# A minibinder against a dipteran ocnus protein

The surface covered by this 66-residue minibinder spans an acid-rich helix, neighboring strands and a glycine–phenylalanine loop on ocnus, a Janus/ocnus family protein from Diptera.

Target sequence: MVDAKLDALETVNIDEGRFKYILIKVYGKEQTDGTEPSKLIVRGFTRSGFHSDIYDEVTELLQPLGLDSECLGGGKIEHRPDLKHIRIFSYSQGFGKADHYEARKLLLTKYPDYKIEVSDSDAY

Starting binder: QFRPRPVILSPEEEAEGRRLMERLAAASPEERKRLKAEFAAARPGGKALLRRIKARYIDFFNLFRN

Predicted structure:
Amino acid sequence: MVDAKLDALETVNIDEGRFKYILIKVYGKEQTDGTEPSKLIVRGFTRSGFHSDIYDEVTELLQPLGLDSECLGGGKIEHRPDLKHIRIFSYSQGFGKADHYEARKLLLTKYPDYKIEVSDSDAY
Amino acid sequence: QFRPRPVILSPEEEAEGRRLMERLAAASPEERKRLKAEFAAARPGGKALLRRIKARYIDFFNLFRN
């Protein structure tokens, strides 16, 4: 309808194992009626030491596409593809706690056969 | 001193961002919300520019997130 580069952007891109993740709102080109199309995405990589390292990679990828974004918080993911299981927990000190139930919703679009659980405790 | 992140701004956009950050640092929490809204409204594409400035100086803006 609206922005082909936004539409083509992967909704979910995460590693296997345990790693930091962020929830990101990505904006496409402003429409003539003043609205901005947008999409939520999930990103998390074992290589990232800080939540901000993840966001640096995403902003670098988005820039040549003409897309901008805001980080809506972070946490951690444990991804066990051998068990078809994902656990979402914790928070980012800098970005705050992501809405883990929103992240779960997005993860289910890529992993519809998985058990995906949210741990609301900040305990590890 | 907050290190800029890998987001490209023009020299003019850099100057606008620095002025905004100076104003936000001096403002109350309630005034910060208004200042960001004014910045976004003051120019075409201002919402997108504000988000790019925030991404470039994320450590600064995370201190003033609320």
């Amino acid at each position: 309808m609206v922005d082909a580069k936004l539409d083509a952007l992967e909704t979910v891109n995460i590693d296997e194992g345990r790693f930091k993740y962020i929830l990101i709102k990505v904006y496409g080109k402003e429409q003539t009626d003043g609205t901005e199309p947008s999409k939520l995405i999930v990103r998390g990589f074992t290589r990232s030491g800080f939540h901000s390292d993840i966001y640096d990679e995403v902003t670098e990828l988005l820039q040549p596409l003409g897309l901008d974004s805001e980080c809506l918080g972070g946490g951690k993911i444990e991804h066990r593809p051998d068990l078809k299981h994902i656990r979402i927990f914790s928070y980012s000190q800098g970005f705050g706690k992501a809405d883990h139930y929103e992240a779960r919703k997005l993860l289910l679009t890529k992993y519809p056969d998985y058990k995906i659980e949210v741990s609301d405790s900040d305990a590890y | 001193q907050f290190r800029p992140r890998p987001v490209i701004l023009s020299p003019e956009e850099e100057a606008e961002g620095r002025r905004l950050m100076e104003r936000l640092a001096a403002a109350s929490p309630e005034e910060r919300k208004r200042l960001k809204a004014e910045f976004a409204a003051a120019r075409p594409g201002g919402k997108a520019l504000l988000r790019r400035i925030k991404a470039r100086y994320i450590d600064f803006f995370n201190l003033f997130r609320n």

All structures and binding outcomes here are computed predictions, with no affinity measurements behind them.

At the start, the binder's N-terminal loop lay along the target helix at D56, T59, E60 and Q63. Binder helix 3 met target Y27, E36, Y55 and D68, while helix 4 and the tail reached target G94 and F95. Each variant was made from, and compared with, the best design so far, called the incumbent. Mutated positions always belong to the binder.

## V7->E, A48->G, N62->Q

V7 packed on target T59, A48 grazed target D68, and N62 hydrogen-bonded to the target's G94 backbone while resting against G94 and F95. Flag on this variant: a large predicted affinity loss. No reliable pose emerged, and the starting design stayed. Glutamate near an acidic helix and a helix-loosening glycine were both plausible causes.

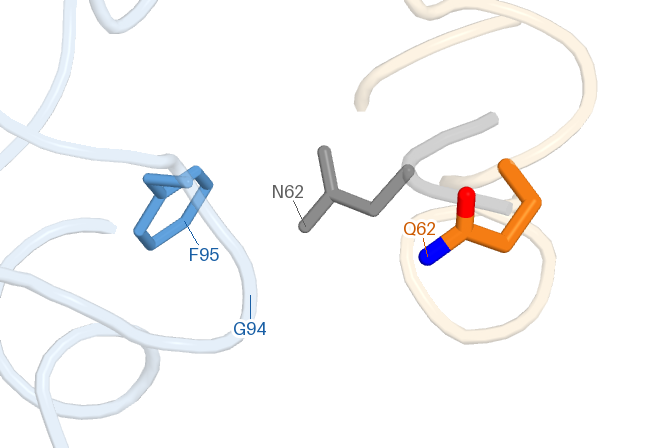
N62->Q laid onto the earlier pose near target G94 and F95, with the old side chain gray, the new one orange and target residues blue. These views use one predicted model apiece and draw its polar contacts as dashes; the description keeps to bonds found in a majority of the models.

## R5->S, V7->A, A48->S

R5 formed a salt bridge with target D56, V7 lay on T59, and A48 sat at the edge of D68. The computed call: far worse. The complex could not be placed with confidence. Shortening both loop side chains may have weakened their hold on the target helix.

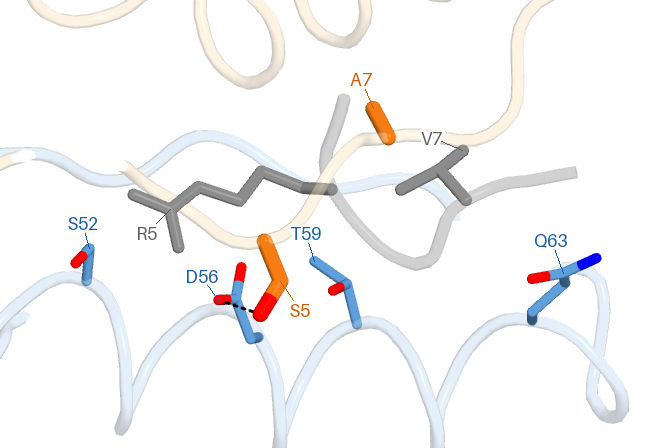
R5->S and V7->A with target S52, D56, T59 and Q63.

## I8->K, K47->R

I8 packed on target Q63 and hydrogen-bonded to it through its own backbone; K47 packed on target E36. In this binder, the pair boosted predicted binding and became the incumbent.

K8 kept the same contacts. R47 added salt bridges to target E30 and E36 and a hydrogen bond to the G34 backbone. Arginine's broad guanidinium can engage several acceptors at once, which probably suited this acidic loop, although neither mutation was tested alone.

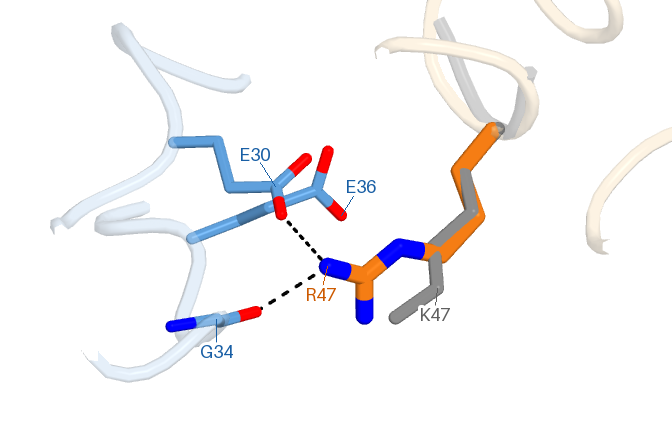
K47->R with target E30, G34 and E36.

## R5->H, P6->I, R51->H

R5 paired with target D56, and P6 rested on D56 and E60. R51 packed on target Y27 and D68 and formed salt bridges with E36 and D68. Flag on these mutations: a steep predicted drop in affinity.

The binder changed pose. H5 only brushed target E60, I6 lay on D53, and H51 moved to Y55, E70 and C71, hydrogen-bonding to the C71 backbone. A short, mostly neutral histidine presumably could not bridge the acids that had held R51.

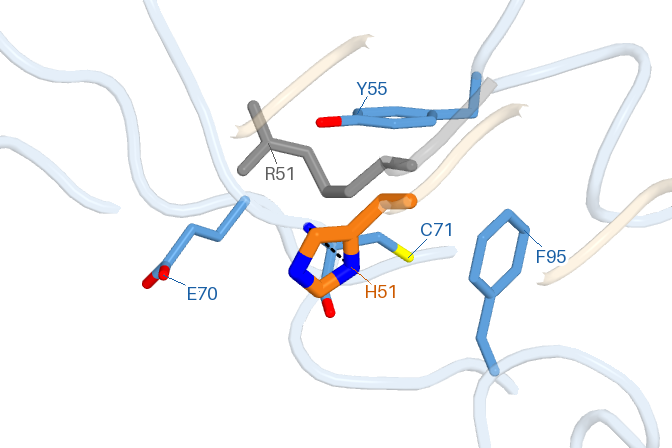
R51->H, with the old binder laid onto the new pose, near target Y55, E70, C71 and F95.

## K8->S, A48->N, R51->W

K8 held target Q63, A48 skimmed E36 and D68, and R51 bridged those same acids. The predicted call: much worse.

In a shifted pose, S8 hydrogen-bonded to target D56, and N48 to Y55, T59, D68 and S69. W51 packed on target Y55, E70, C71 and F95. These plentiful new contacts apparently did not replace the arginine's charge pairing.

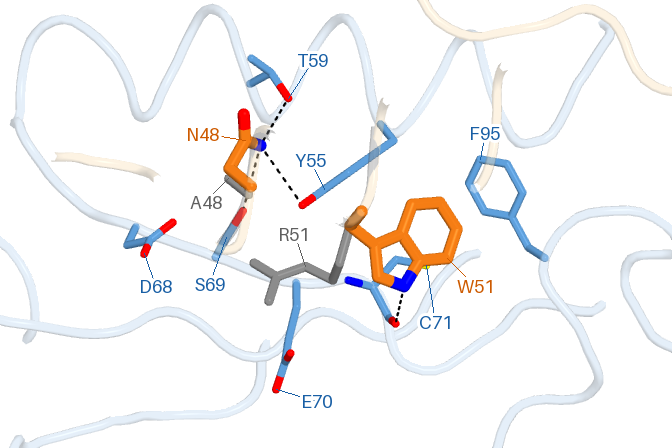
R51->W and A48->N, with the old binder laid onto the new pose, near target Y55, T59, D68, S69, E70, C71 and F95.

## P6->E, K8->E, A48->V

P6 lay against target D56 and E60, K8 against Q63, and A48 just within reach of E36 and D68. In this binder, the combination sharply reduced predicted binding. No dependable pose was found, possibly because the target's acidic helix repelled the added glutamates.

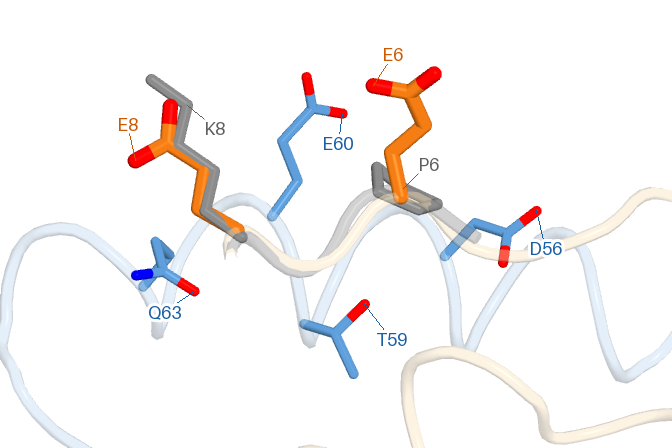
P6->E and K8->E laid onto the earlier pose near target D56, T59, E60 and Q63.

## R51->F, N62->K

R51 linked target Y27, E36 and D68, while N62 bound the G94–F95 loop. Flag on the pair: a major loss of modelled affinity.

The pose changed again, with F51 on target Y55, E70, C71 and F95, and K62 without a stable partner. Histidine, tryptophan and phenylalanine had all ended up at the same patch, suggesting that R51 helped set the binder's orientation.

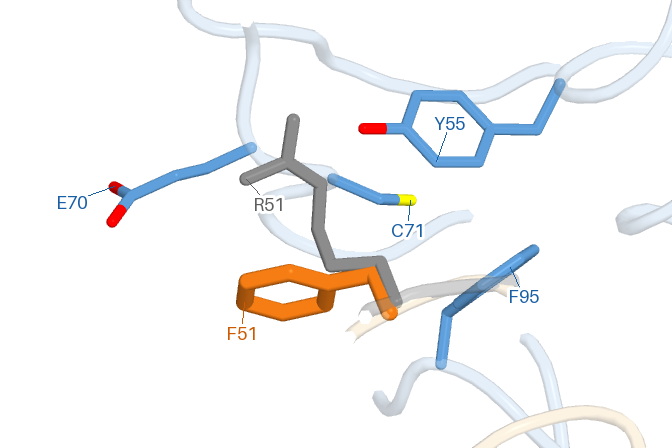
R51->F, with the old binder laid onto the new pose, near target Y55, E70, C71 and F95.

## P6->R, R47->A

P6 packed on target D56 and E60; R47 engaged target E30, G34 and E36. The computed call: considerably worse.

R6 kept the packing and added a salt bridge to E60, but A47 lost touch with the target. The new ion pair probably could not repay the loss of R47's network, and removing proline may also have loosened the binder's loop.

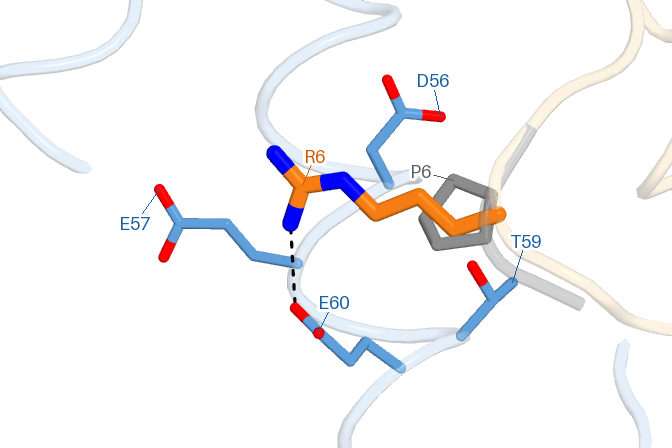
P6->R with target D56, E57, T59 and E60.

## R47->H, R51->H, R65->H

R47 and R51 paired with target E30, E36 and D68 between them, and R65 hydrogen-bonded to the target's G94 backbone. In this binder, the histidines greatly weakened predicted binding. The pose was uncertain, consistent with the loss of both reach and positive charge.

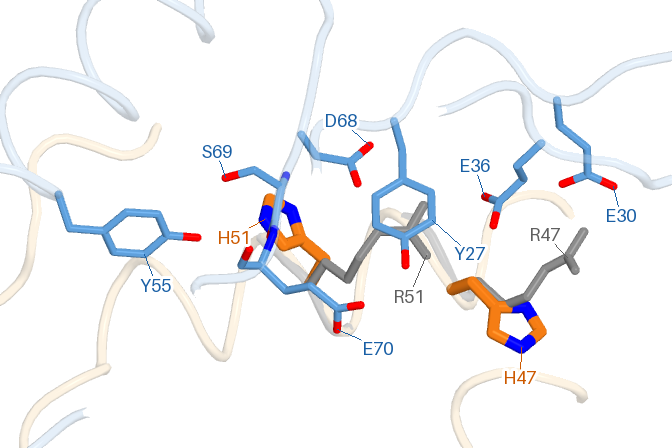
R51->H and R47->H laid onto the earlier pose near target Y27, E30, E36, Y55, D68, S69 and E70.

## R5->H, N62->I

R5 was salt-bridged to target D56; N62 packed on target G94 and F95 and hydrogen-bonded to the G94 backbone. Flag on this variant: a predicted affinity gain. It became the incumbent.

H5 packed on D56 and hydrogen-bonded to it, while I62 kept only the G94 packing. Binder I58 gained target Y55, whereas V7 loosened from T59 and R51 stopped packing on D68. Isoleucine may have seated helix 4 better, but the contacts did not clearly explain the gain. R5->H had also appeared in a rejected variant, so its companions evidently mattered.

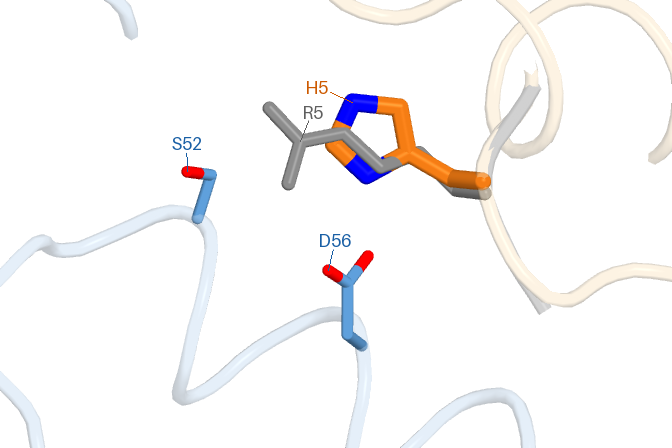
R5->H with target S52 and D56.

## R47->E, I62->V

R47 held the target's E30, G34 and E36, and I62 rested on target G94. The predicted call: far worse. No credible pose formed. Reversing the charge beside two glutamates seemed a likelier cause than trimming isoleucine to valine.

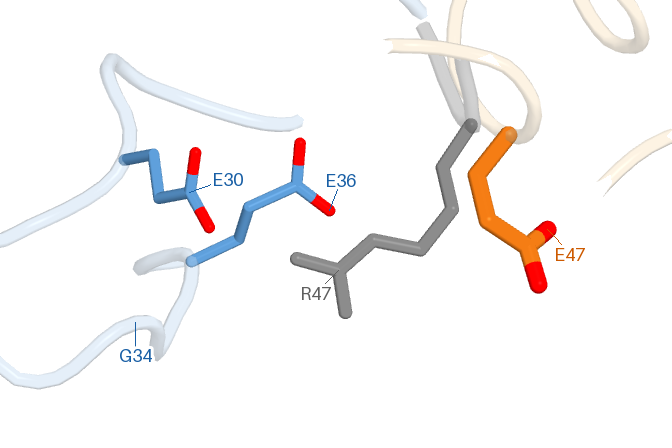
R47->E with target E30, G34 and E36.

## P6->S, V7->P, I62->K

P6 covered target D56 and E60, V7 lightly touched T59 and Q63, and I62 lay on G94. In this binder, the mutations cut predicted binding substantially.

S6 hydrogen-bonded to the target's D56 backbone and packed on D56, T59 and E60. P7 now packed on Q63 in place of binder K8, and K62 stayed on G94. Moving the proline may have reshaped the loop unfavorably, though the contacts alone hardly explained so large a drop.

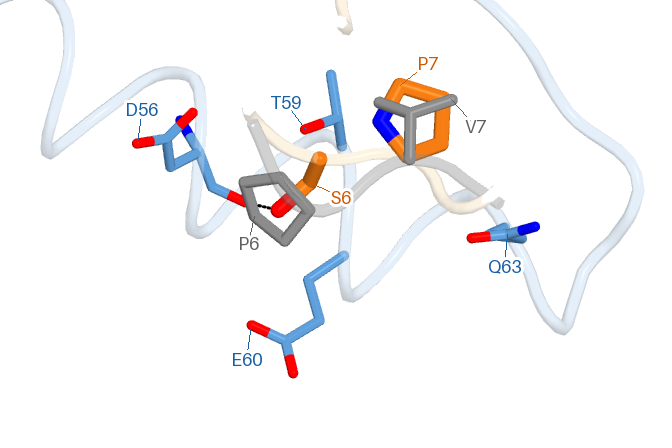
P6->S and V7->P with target D56, T59, E60 and Q63.

## K8->L, A48->N, I58->Q

K8 bound target Q63, A48 grazed E36 and D68, and I58 packed on the target's Y55 and F95 rings. Flag on this set: a large computed affinity loss. There was no trustworthy pose. Polar glutamine may have fitted poorly between the aromatics, but the other mutations could have contributed.

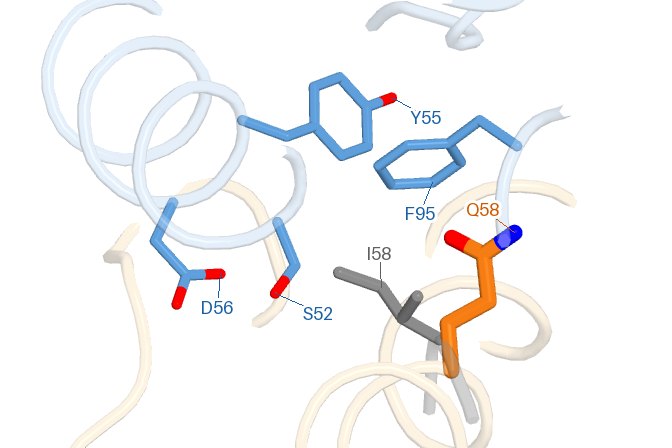
I58->Q laid onto the earlier pose near target S52, Y55, D56 and F95.

## A55->N, I62->P

Binder A55 packed on target Y55, and I62 on target G94. The modelled call: much worse.

N55 kept its packing and hydrogen-bonded to target Y55 and the S69 backbone, but P62 made no lasting contact. Binder P6 lost target E60, and K8 lost its hydrogen bond to Q63. Proline, lacking a backbone NH, may have distorted helix 4.

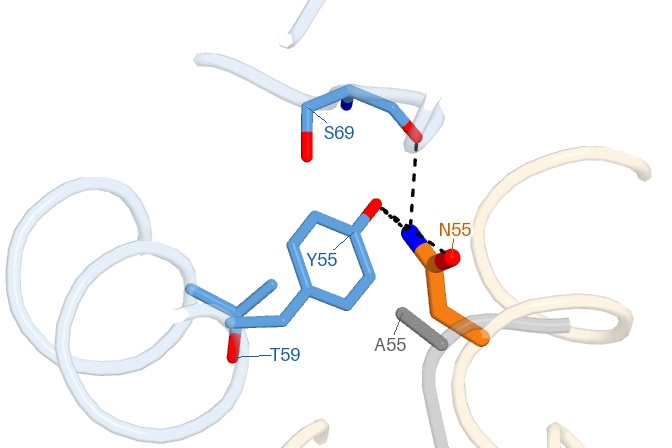
A55->N with target Y55, T59 and S69.

## K8->N, I62->N

K8 packed on target Q63 with a backbone hydrogen bond, and I62 sat on target G94. In this binder, the asparagines strongly reduced predicted binding.

N8 hydrogen-bonded to Q63, and N62 recovered its original contacts with G94 and F95. Binder H5 gained target S52, Y55 and the D56 backbone, but P6 left D56, and R47 lost E30 and G34. The erosion of R47's network may have outweighed the added hydrogen bonds.

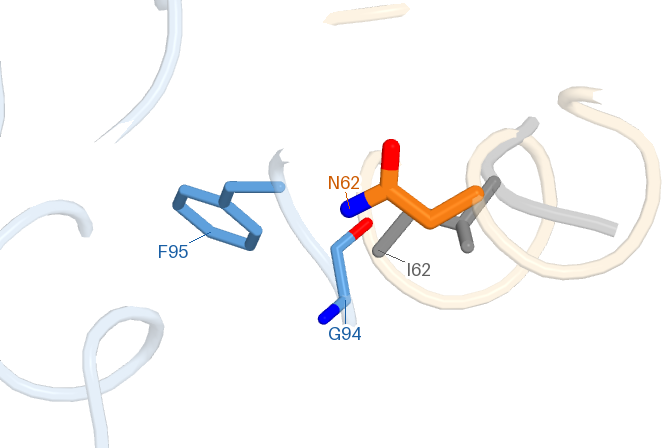
I62->N with target G94 and F95.

## K8->Q, R47->E

K8 lay on target Q63, and R47 tied together target E30, G34 and E36. Flag on these mutations: a severe predicted affinity loss. As with the earlier R47->E variant, no convincing pose emerged, strengthening the case for charge repulsion.

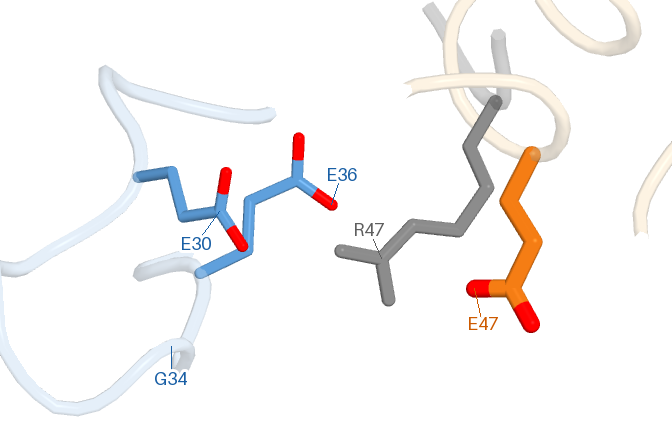
R47->E beside target E30, G34 and E36.

## A48->S, D59->E, F64->Y

A48 only skirted target E36 and D68, while binder D59 and F64 had no consistent target contact. The computed call: better. This variant became the incumbent.

S48 hydrogen-bonded to target D68, binder E59 just reached target S52, and Y64 stayed off the interface. A small hydroxyl donating to a nearby carboxylate was the most visible explanation. However, A48->S was never isolated and had not rescued the earlier variant carrying R5->S and V7->A.

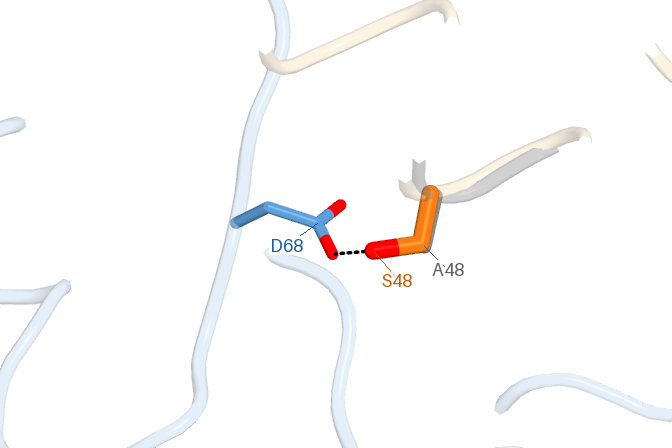
A48->S with target D68.

## P6->Y, R47->N, S48->R

P6 packed on target D56 and E60, R47 bound the E30–E36 loop, and S48 hydrogen-bonded to D68. In this binder, the combination lowered predicted binding dramatically. The pose was unresolved. Arginine at 48 apparently could not stand in for arginine at 47, and the bulkier side chains may have crowded the interface.

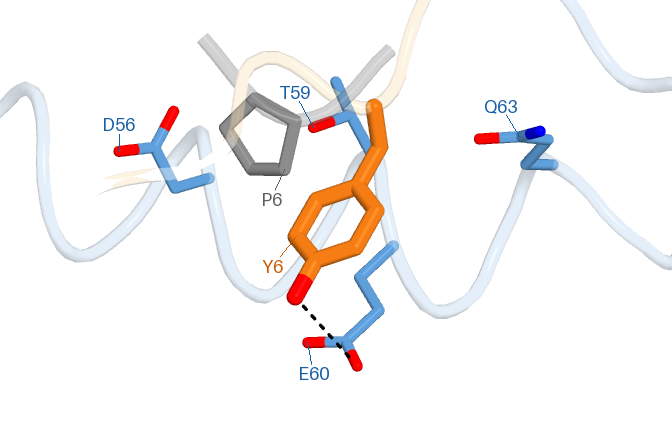
P6->Y with target D56, T59, E60 and Q63.

## P6->K, G45->E, I58->L

P6 rested on target D56 and E60, binder G45 had no regular partner, and I58 packed on target Y55 and F95. Flag on this variant: a predicted affinity loss, milder than the earlier ones. The incumbent stayed.

K6 traded packing for a salt bridge to E60, E45 grazed target E30, and L58 kept both aromatics. Binder V7 and R51 regained packing on target T59 and D68, respectively, but A55 lost Y55. Losing proline or placing an acid near E30 could account for the decline.

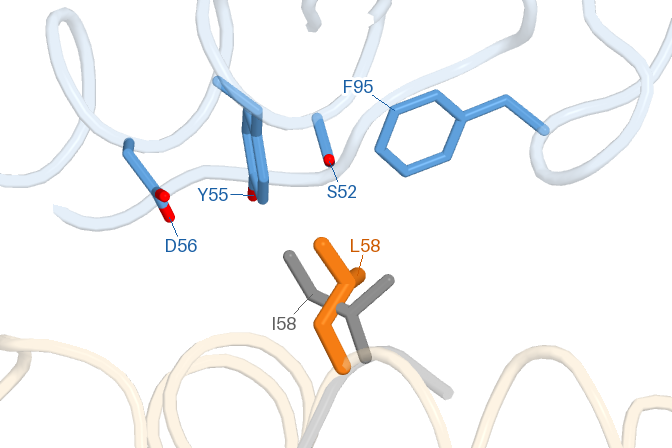
I58->L with target S52, Y55, D56 and F95.

## The final design and what the target wants

The best design carried R5->H, I8->K, K47->R, A48->S, D59->E, N62->I and F64->Y. Its predicted binding was far better than the start's, with a confidently modelled interface.

Final binder: QFRPHPVKLSPEEEAEGRRLMERLAAASPEERKRLKAEFAAARPGGRSLLRRIKARYIEFFILYRN

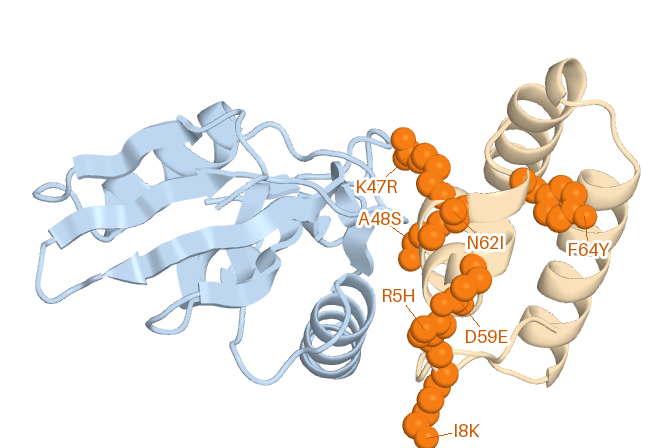
The final complex, with the target pale blue, the binder pale orange and side chains that differ from the start as orange spheres.

The predictions favor arginines at binder positions 47 and 51, facing target E30, E36 and D68, with a small hydrogen-bond donor at 48. Against the target's Y55 and G94–F95 loop, they favor nonpolar A55, I58 and I62, with R65 reaching the G94 backbone. Along the target helix, they favor H5 at D56, proline at 6 over D56 and E60, and lysine at 8, its backbone bonded to Q63.

Because mutations came in groups, these preferences remain inferences. The predictions argue against acids at binder positions 6–8 or 47, aromatic rings at 51, proline in helix 4, and giving up the arginine networks for new contacts elsewhere.